Tuning a minibinder against a DUF3887 protein

The surface this binder covers combines the edge of a beta sheet, the helices beside it and one face of the sheet. It belongs to a DUF3887 domain-containing protein from Lachnospiraceae. The 73-residue minibinder pairs its first strand with the edge and lays a helix across the face. All structures and binding outcomes here are computed, not measured.

Target sequence: MRKYAGKWMKRLVCAAGTAAVLLTGCAGQKPLSDRFEEGEVRQTAEEIIELIHEEDYTKIIDEYESAKLVTVLTEEDLKNAVQPVMEELGEPGKIEKTVVTGNENPETKEEYATAVSVVSYENGKAQYTITFNQSMKMEGFYIK

Starting binder: MDFSNYYFLIYLFHVEGKWFAAIGPDLSGVLELDLEEGKARRVPFTEEEREAIREVFRSMDEFDRRIERRLEE

Structure prediction before any mutation:
């Protein structure tokens, strides 16, 4: 089964959203830390998506996976997970929108950056969520 | 409750002093990481770990609902 019923990632939403929802109890939203540059986060996430479309899994592994992530997502794992998804979605269109926000691990307080992109395809749309550590390496990645 | 469909998911998280990887689309795909050996293993969770993992899932759901609203703007 390629579909997952639940959601796995809790991340803080950007500061603009925080101000708008404080009265609703959406606590834990975190603006992007100044350790990150928003343009770099956006560009890196979009490059990873283009590499997926180009089937250049080697570059994704070599340049963008954290040491922790490599232990559970090798090049072959990534290829096998993603190729059926791309086949189902069809020819890629464009990245329609990318939102960048900050996150932190609540126990270690380590800060992360998360980019969420909507990408159009021949047969539908997909949403990519990619989370980076402070070295700009992936530690979270999901498609829905 | 709103169920979201995932094509693919991998997400690293830290709870109760340990690193885990959620891999799926399925909750049963949570593995404990051994960073010193560079390995991941399926192991039984303690009750405290299971509860902390549920909280991670709730937090992810909240994040996704908030971000989906921003994506529609």
């Amino acid at each position: 089964m390629r579909k997952y019923a639940g959601k796995w990632m809790k991340r803080l939403v950007c500061a603009a959203g925080t101000a708008a929802v404080l009265l609703t109890g959406c606590a834990g939203q975190k603006p992007l830390s100044d350790r990150f540059e928003e343009g770099e986060v956006r560009q890196t996430a979009e490059e990873i998506i283009e590499l997926i479309h180009e089937e250049d899994y080697t570059k994704i592994i070599d340049e963008y996976e954290s040491a922790k992530l490599v232990t559970v997502l090798t090049e072959e794992d990534l290829k096998n997970a993603v190729q059926p998804v791309m086949e189902e979605l069809g020819e890629p269109g464009k990245i329609e929108k990318t939102v960048v926000t900050g996150n932190e691990n609540p126990e270690t307080k380590e800060e992360y950056a998360t980019a969420v992109s909507v990408v159009s395809y021949e047969n539908g749309k997909a949403q990519y969520t990619i989370t980076f550590n402070q070295s700009m390496k992936m530690e979270g990645f999901y498609i829905k | 409750m709103d169920f979201s469909n995932y094509y693919f998911l991998i997400y690293l998280f830290h709870v109760e002093g340990k690193w885990f990887a959620a891999i799926g689309p399925d909750l049963s795909g949570v593995l404990e990481l051994d960073l010193e050996e560079g390995k991941a293993r399926r192991v039984p969770f303690t009750e405290e770990e299971r509860e902390a993992i549920r909280e991670v899932f709730r937090s992810m759901d909240e994040f996704d609902r908030r971000i989906e609203r921003r994506l529609e703007e």

Each mutant is made from the parent sequence, the best binder so far. Residues belong to the binder unless marked as the target's.

Q: Phe63, in the helix, rests on target Thr101, Thr114 and Val116, while Ser4 and Arg58 make no lasting contact. Does S4A+R58N+F63Y reduce predicted binding?

A: Yes, it reduces it. The binder shifts, and Tyr63 meets target Gln29 and hydrogen-bonds to target Thr114. The added hydroxyl may keep the ring from settling on the sheet.

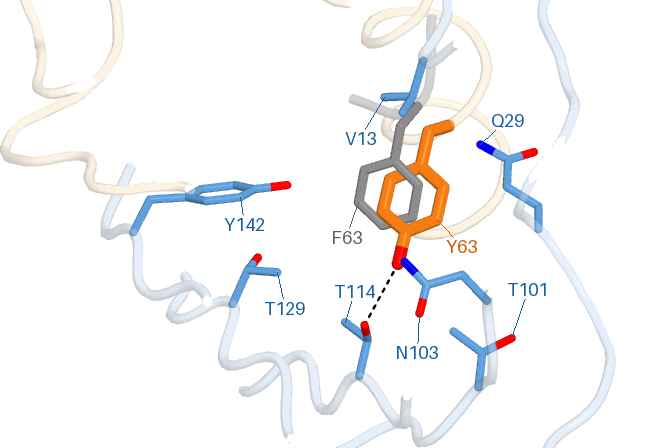
F63Y near target Gln29, Thr101 and Thr114, with the old side chain gray, the new one orange and target residues blue. Throughout, dashed lines are the polar contacts of just the one model drawn; the text goes by what most predictions agree on, which may be fewer bonds.

Q: Loop residue Asn5 grazes target Lys144, and helix residues Met60 and Arg66 touch target Tyr142 and Cys26, respectively. Does N5K+M60R+R66E gain or lose predicted affinity?

A: It gains a great deal and becomes the parent sequence. In a shifted pose, Arg60 hydrogen-bonds to target Tyr142, Glu66 also reaches target Gln29, and His14 gains a backbone hydrogen bond with target Asn105. Together these seem to outweigh placing Lys5 near the like charge of target Lys144.

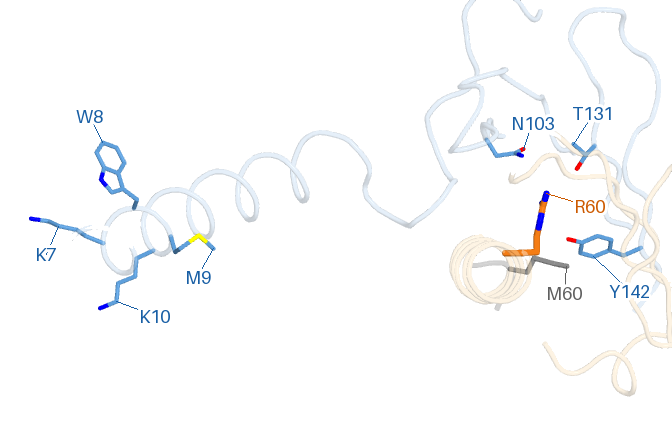
M60R with target Asn103, Thr131 and Tyr142.

Q: On the first strand, Phe8 contacts target Leu73, Ala81 and Phe141, and Leu12 contacts target Lys68, Leu69 and Glu139. Elsewhere, Gly38 skims target Thr71. Is F8V+L12S+G38N a predicted improvement?

A: No, it is a large step backward. Strand pairing survives, but the binder moves, Val8 loses target Leu73 and Ser12 loses target Leu69. Serine's new hydrogen bonds to target Glu139 probably cannot repay the lost hydrophobic burial.

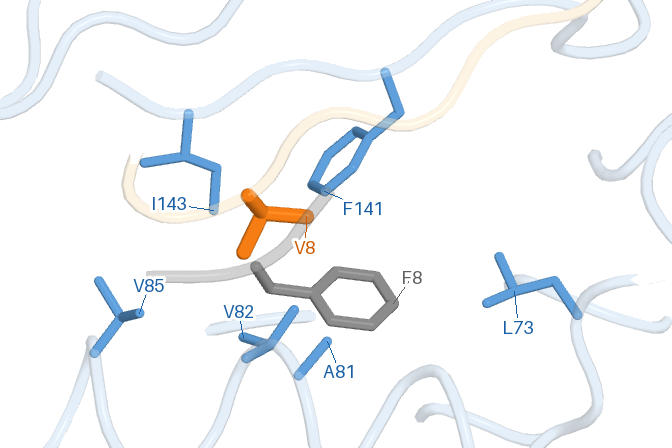
F8V among target Leu73, Ala81 and Phe141.

Q: Loop residue Glu16 has a backbone hydrogen bond with target Glu107, close to its negative charge. Arg69 has no stable partner, and Glu73 brushes target Lys97. Does E16L+R69E+E73Q reduce modelled binding?

A: No, it increases it, and this mutant becomes the parent sequence. Leu16 keeps the backbone bond without the charge, so relief of repulsion is the likeliest reason, though it is not tested alone.

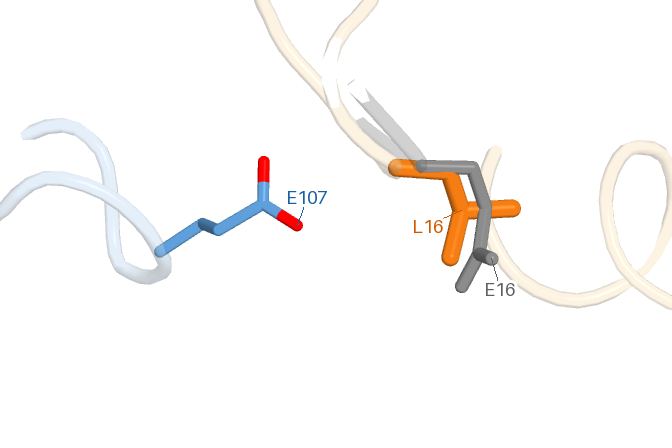
E16L beside target Glu107, with the old binder laid onto the new pose.

Q: Loop residue Tyr6 lies against target Tyr142 and Lys144, and Gly38 skims target Thr71. Leu71, late in the helix, nestles among target Lys97, Val99, Val118 and Gln127. Does Y6W+G38N+L71Y gain or lose predicted affinity?

A: It loses. Trp6 and Asn38 keep the same neighbours, but Tyr71 gives up target Gln127, and Arg70 loses its backbone bond with target Lys97. The ring may fit less well than leucine.

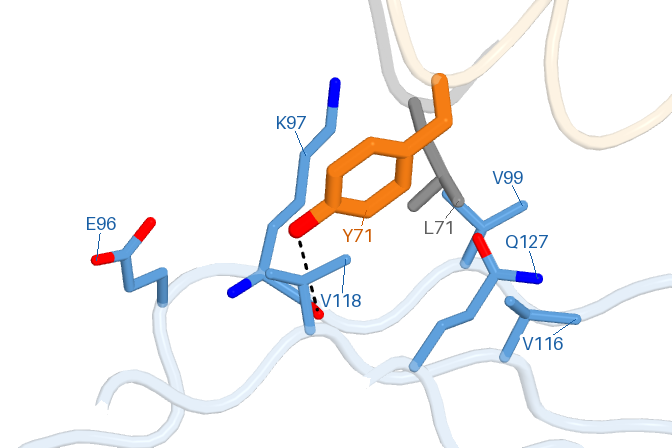
L71Y among target Lys97, Val99, Val118 and Gln127.

Q: Strand residue Ile10 touches target Leu69, Val72, Leu73 and Phe141, with Tyr6 and Leu12 placed as before. Is Y6P+I10V+L12V a predicted improvement?

A: No, it is on par, and the parent sequence stays. Pro6 makes only faint contact, Val10 keeps target Leu69 and Leu73, and Val12 keeps all of leucine's partners. Valine suits strands, and Ile23 may compensate by covering target Val72.

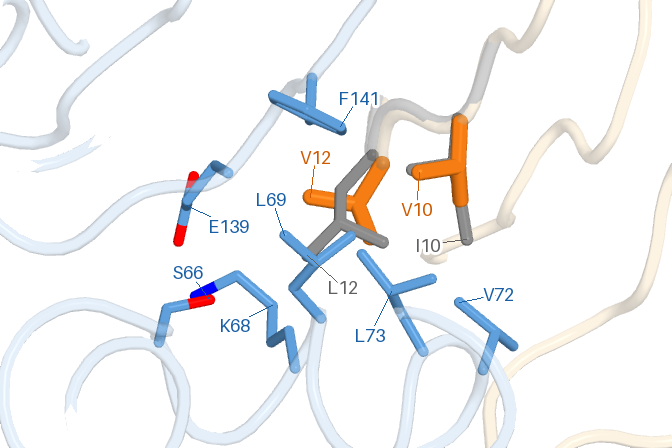
I10V+L12V with target Lys68, Leu69, Val72 and Leu73.

Q: Phe63 now sits against target Gln29, Thr101 and Thr114. Asp2 lacks a steady partner, and strand residue Ala40 grazes target Val72. Does D2K+A40L+F63V reduce predicted binding?

A: Yes, sharply. The mutant cannot be placed reliably, so its contacts are unknown. Losing the aromatic ring and crowding position 40 are both plausible causes.

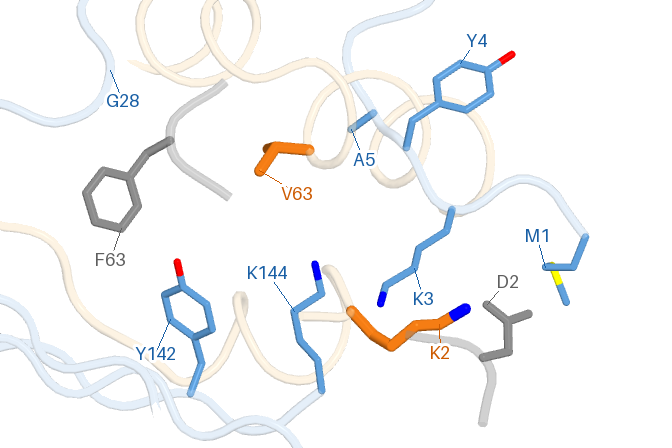
F63V+D2K laid onto the earlier pose, with target Gly28, Tyr142 and Lys144.

Q: Ala21, on the second strand, touches target Val72. In the helix, Glu55 brushes target Leu23, and Ile67 covers target Thr101 and Val116. Does A21F+E55A+I67R gain or lose computed affinity?

A: It loses heavily, and no trustworthy arrangement emerges. Phe21 may be too bulky, or Arg67 may force a charge onto a largely nonpolar patch.

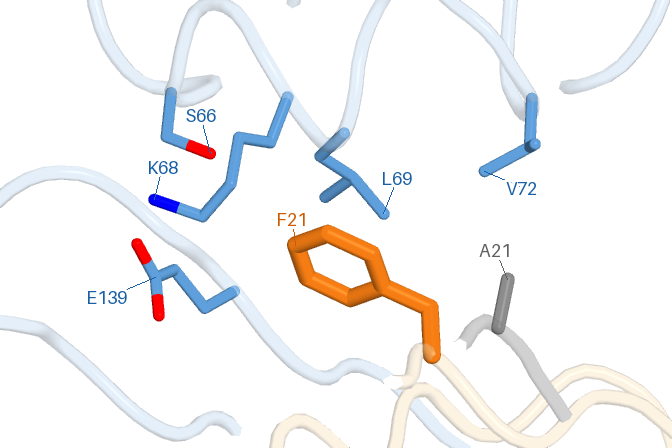
A21F laid onto the earlier pose, near target Lys68, Leu69 and Val72.

Q: Loop residues Phe3 and Leu35 touch target Lys144 and Lys68, respectively. Helix residue Arg70 hydrogen-bonds with target Gln29 and Lys97 and leans on target Val99. Is F3M+L35V+R70P a predicted improvement?

A: No, it is a step backward. Val35 keeps its contact, but Met3 disengages and Pro70 only grazes target Lys97. Both losses could matter, and proline also tends to disrupt helices.

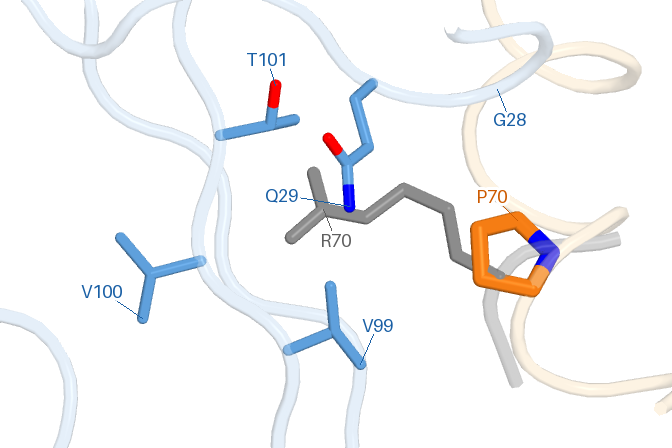
R70P near target Gln29, Val99 and Thr101.

Q: Ile10 and Leu12 both touch target Leu69 from the paired strand, while loop residue Glu37 has no regular partner. Does I10V+L12I+E37T reduce predicted binding?

A: No, it holds, and the parent sequence is kept. Val10 touches less of the target, but Ile12 retains leucine's contacts and the backbone bonds persist. Branched hydrophobic residues appear largely interchangeable here.

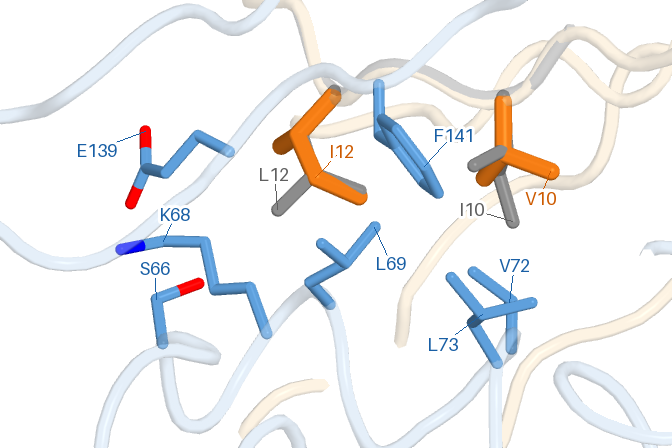
I10V+L12I with target Leu69, Val72, Glu139 and Phe141.

Q: Ile10 sits in its hydrophobic patch, strand residue Val15 skims target Glu107, and helix residue Glu68 forms a salt bridge with target Lys144. Does I10V+V15P+E68A gain or lose predicted affinity?

A: It loses a great deal. The binder shifts, the salt bridge disappears and His14 loses its backbone bond with target Asn105. Since Val10 is tolerated in other mutants, Pro15 and Ala68 are the likelier causes.

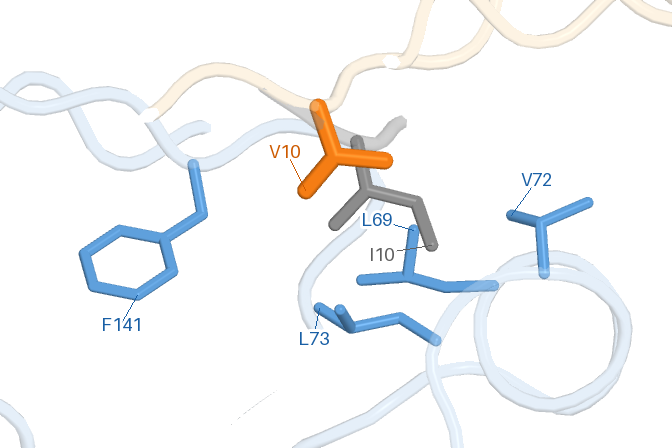
I10V among target Leu69, Val72, Leu73 and Phe141.

Q: Ile10 reaches target Phe141, Leu16 has its backbone bond with target Glu107, and Ile67 covers target Thr101 and Val116. Is I10M+L16K+I67E a predicted improvement?

A: No, it is far worse. Lys16 keeps the bond, but the pose changes, Met10's side chain leaves target Phe141, and Glu67 trades target Thr101 for a hydrogen bond to target Gln29. As with arginine, a charge beside target Val116 may be costly.

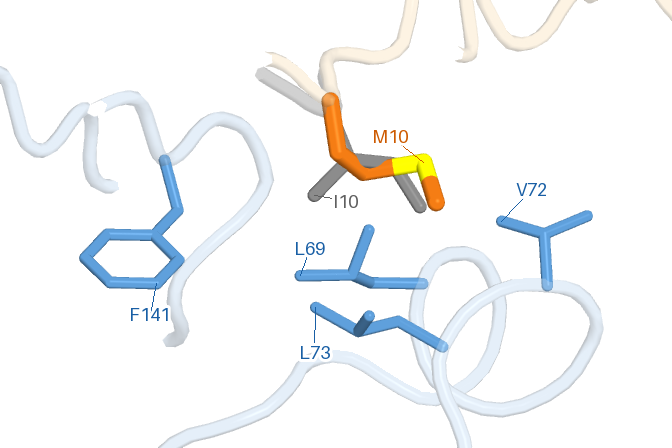
I10M among target Leu69, Val72, Leu73 and Phe141.

Q: Tyr6 contacts target Tyr142 and Lys144, Val15 skims target Glu107, and Glu66 touches target Gly28 and bonds to the backbone of target Gln29. Does Y6L+V15P+E66Q reduce modelled binding?

A: Yes, greatly. Gln66 keeps its bond, Leu6 loses target Lys144, and His14 loses target Asn105 and Thr108. Proline lacks a backbone NH and fits strands poorly, so Pro15 plausibly unsettles its neighbour in both mutants carrying it.

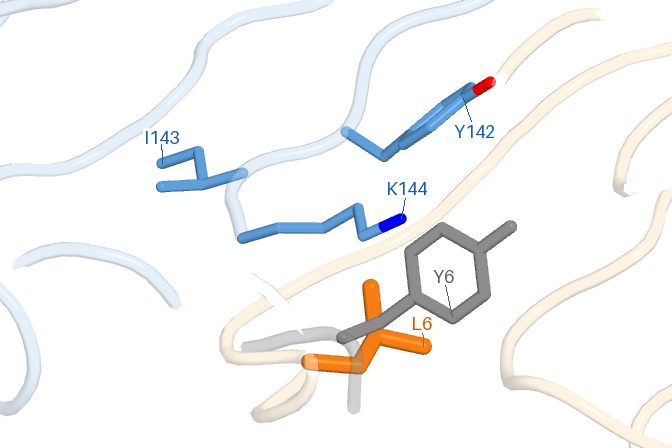
Y6L beside target Tyr142, Ile143 and Lys144.

Q: Phe3 holds target Lys144, while Arg70 and Leu71 both touch target Val99 and make backbone bonds with target Lys97. Does F3E+R70Q+L71Q gain or lose predicted affinity?

A: It loses. Glu3 disengages, both bonds to target Lys97 vanish, and Gln71 leaves target Val118 and Gln127. Its new bond to the backbone of target Val116 apparently does not make up the difference.

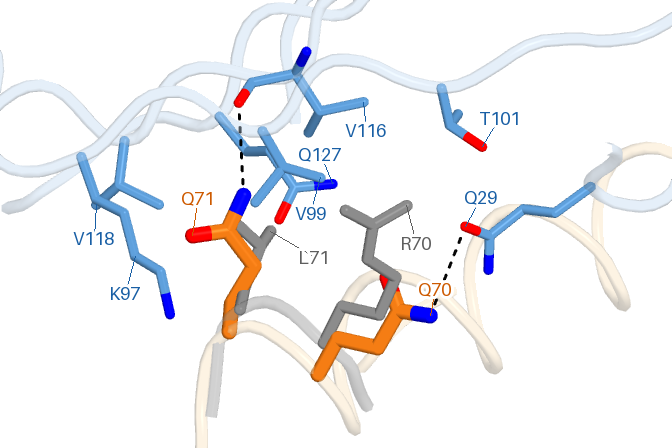
R70Q+L71Q with target Gln29, Lys97, Val99 and Val118.

Q: Met1 brushes target Lys125 and Lys144, Leu12 contacts target Lys68, Leu69 and Glu139, and helix residue Ser59 grazes target Cys26 and Ala27. Is M1S+L12V+S59R a predicted improvement?

A: Yes, and it becomes the parent sequence. Val12 keeps the same partners, Ser1 and Arg59 touch the target only lightly, and Phe63 picks up target Asn103. These small changes do not clearly explain the gain.

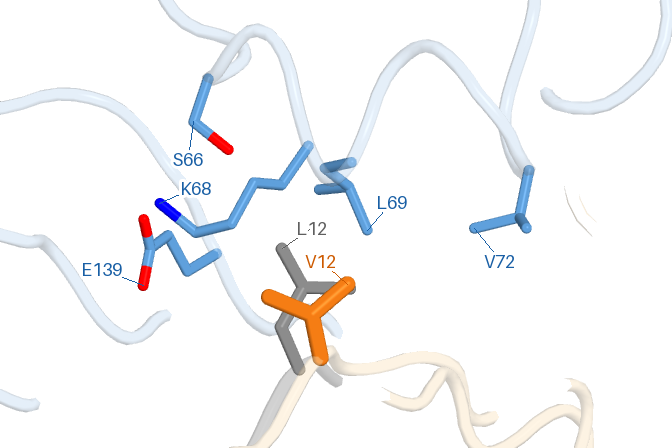
L12V with target Lys68, Leu69 and Glu139.

Q: Strand residue Tyr11 lightly touches target Leu69, Glu139 and Gly140. In the helix, Arg60 now only grazes target Tyr142, and Arg65 has no lasting contact. Does Y11V+R60Y+R65E reduce predicted binding?

A: Yes, it reduces it. Val11 and Tyr60 both settle against target Tyr142, but Phe3, Phe8 and Phe63 lose packing with target Lys144, Leu73 and Asn103, respectively. Although Phe8 finds other partners, the exchange may be unfavourable.

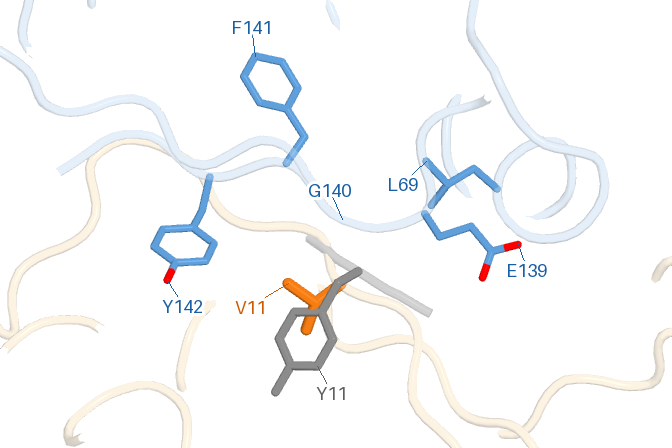
Y11V near target Glu139, Gly140 and Tyr142.

The best design overall combines N5K+M60R+R66E, E16L+R69E+E73Q and M1S+L12V+S59R. It is predicted to bind far better than the starting binder, with a confidently modelled interface.

Final binder: SDFSKYYFLIYVFHVLGKWFAAIGPDLSGVLELDLEEGKARRVPFTEEEREAIREVFRRRDEFDREIEERLEQ

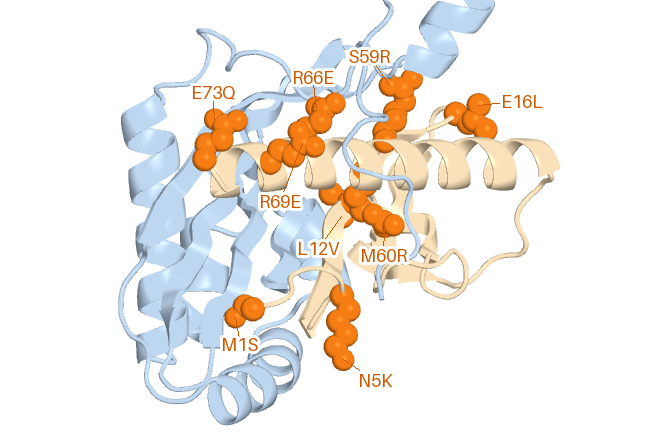
The final complex, with the target pale blue, the binder pale orange and side chains that differ from the start as orange spheres.

The predictions favor a strand whose backbone pairs with target Glu139, Phe141 and Ile143, carrying phenylalanine at binder position 8 and branched hydrophobic residues at 10 and 12. Beyond it, they favor preserving His14's backbone bond with target Asn105 and placing an uncharged residue at 16, beside target Glu107. On the sheet face they prefer nonpolar Phe63, Ile67 and Leu71, with Glu66 and Arg70 bonding to target Gln29, and Phe3 and Glu68 holding target Lys144.

Because the mutations come in groups, the warnings are inferences. The predictions argue against proline at binder positions 15 or 70, charge at 67, serine at 12, bulk at 21, and replacing Phe3, Phe63 or Leu71.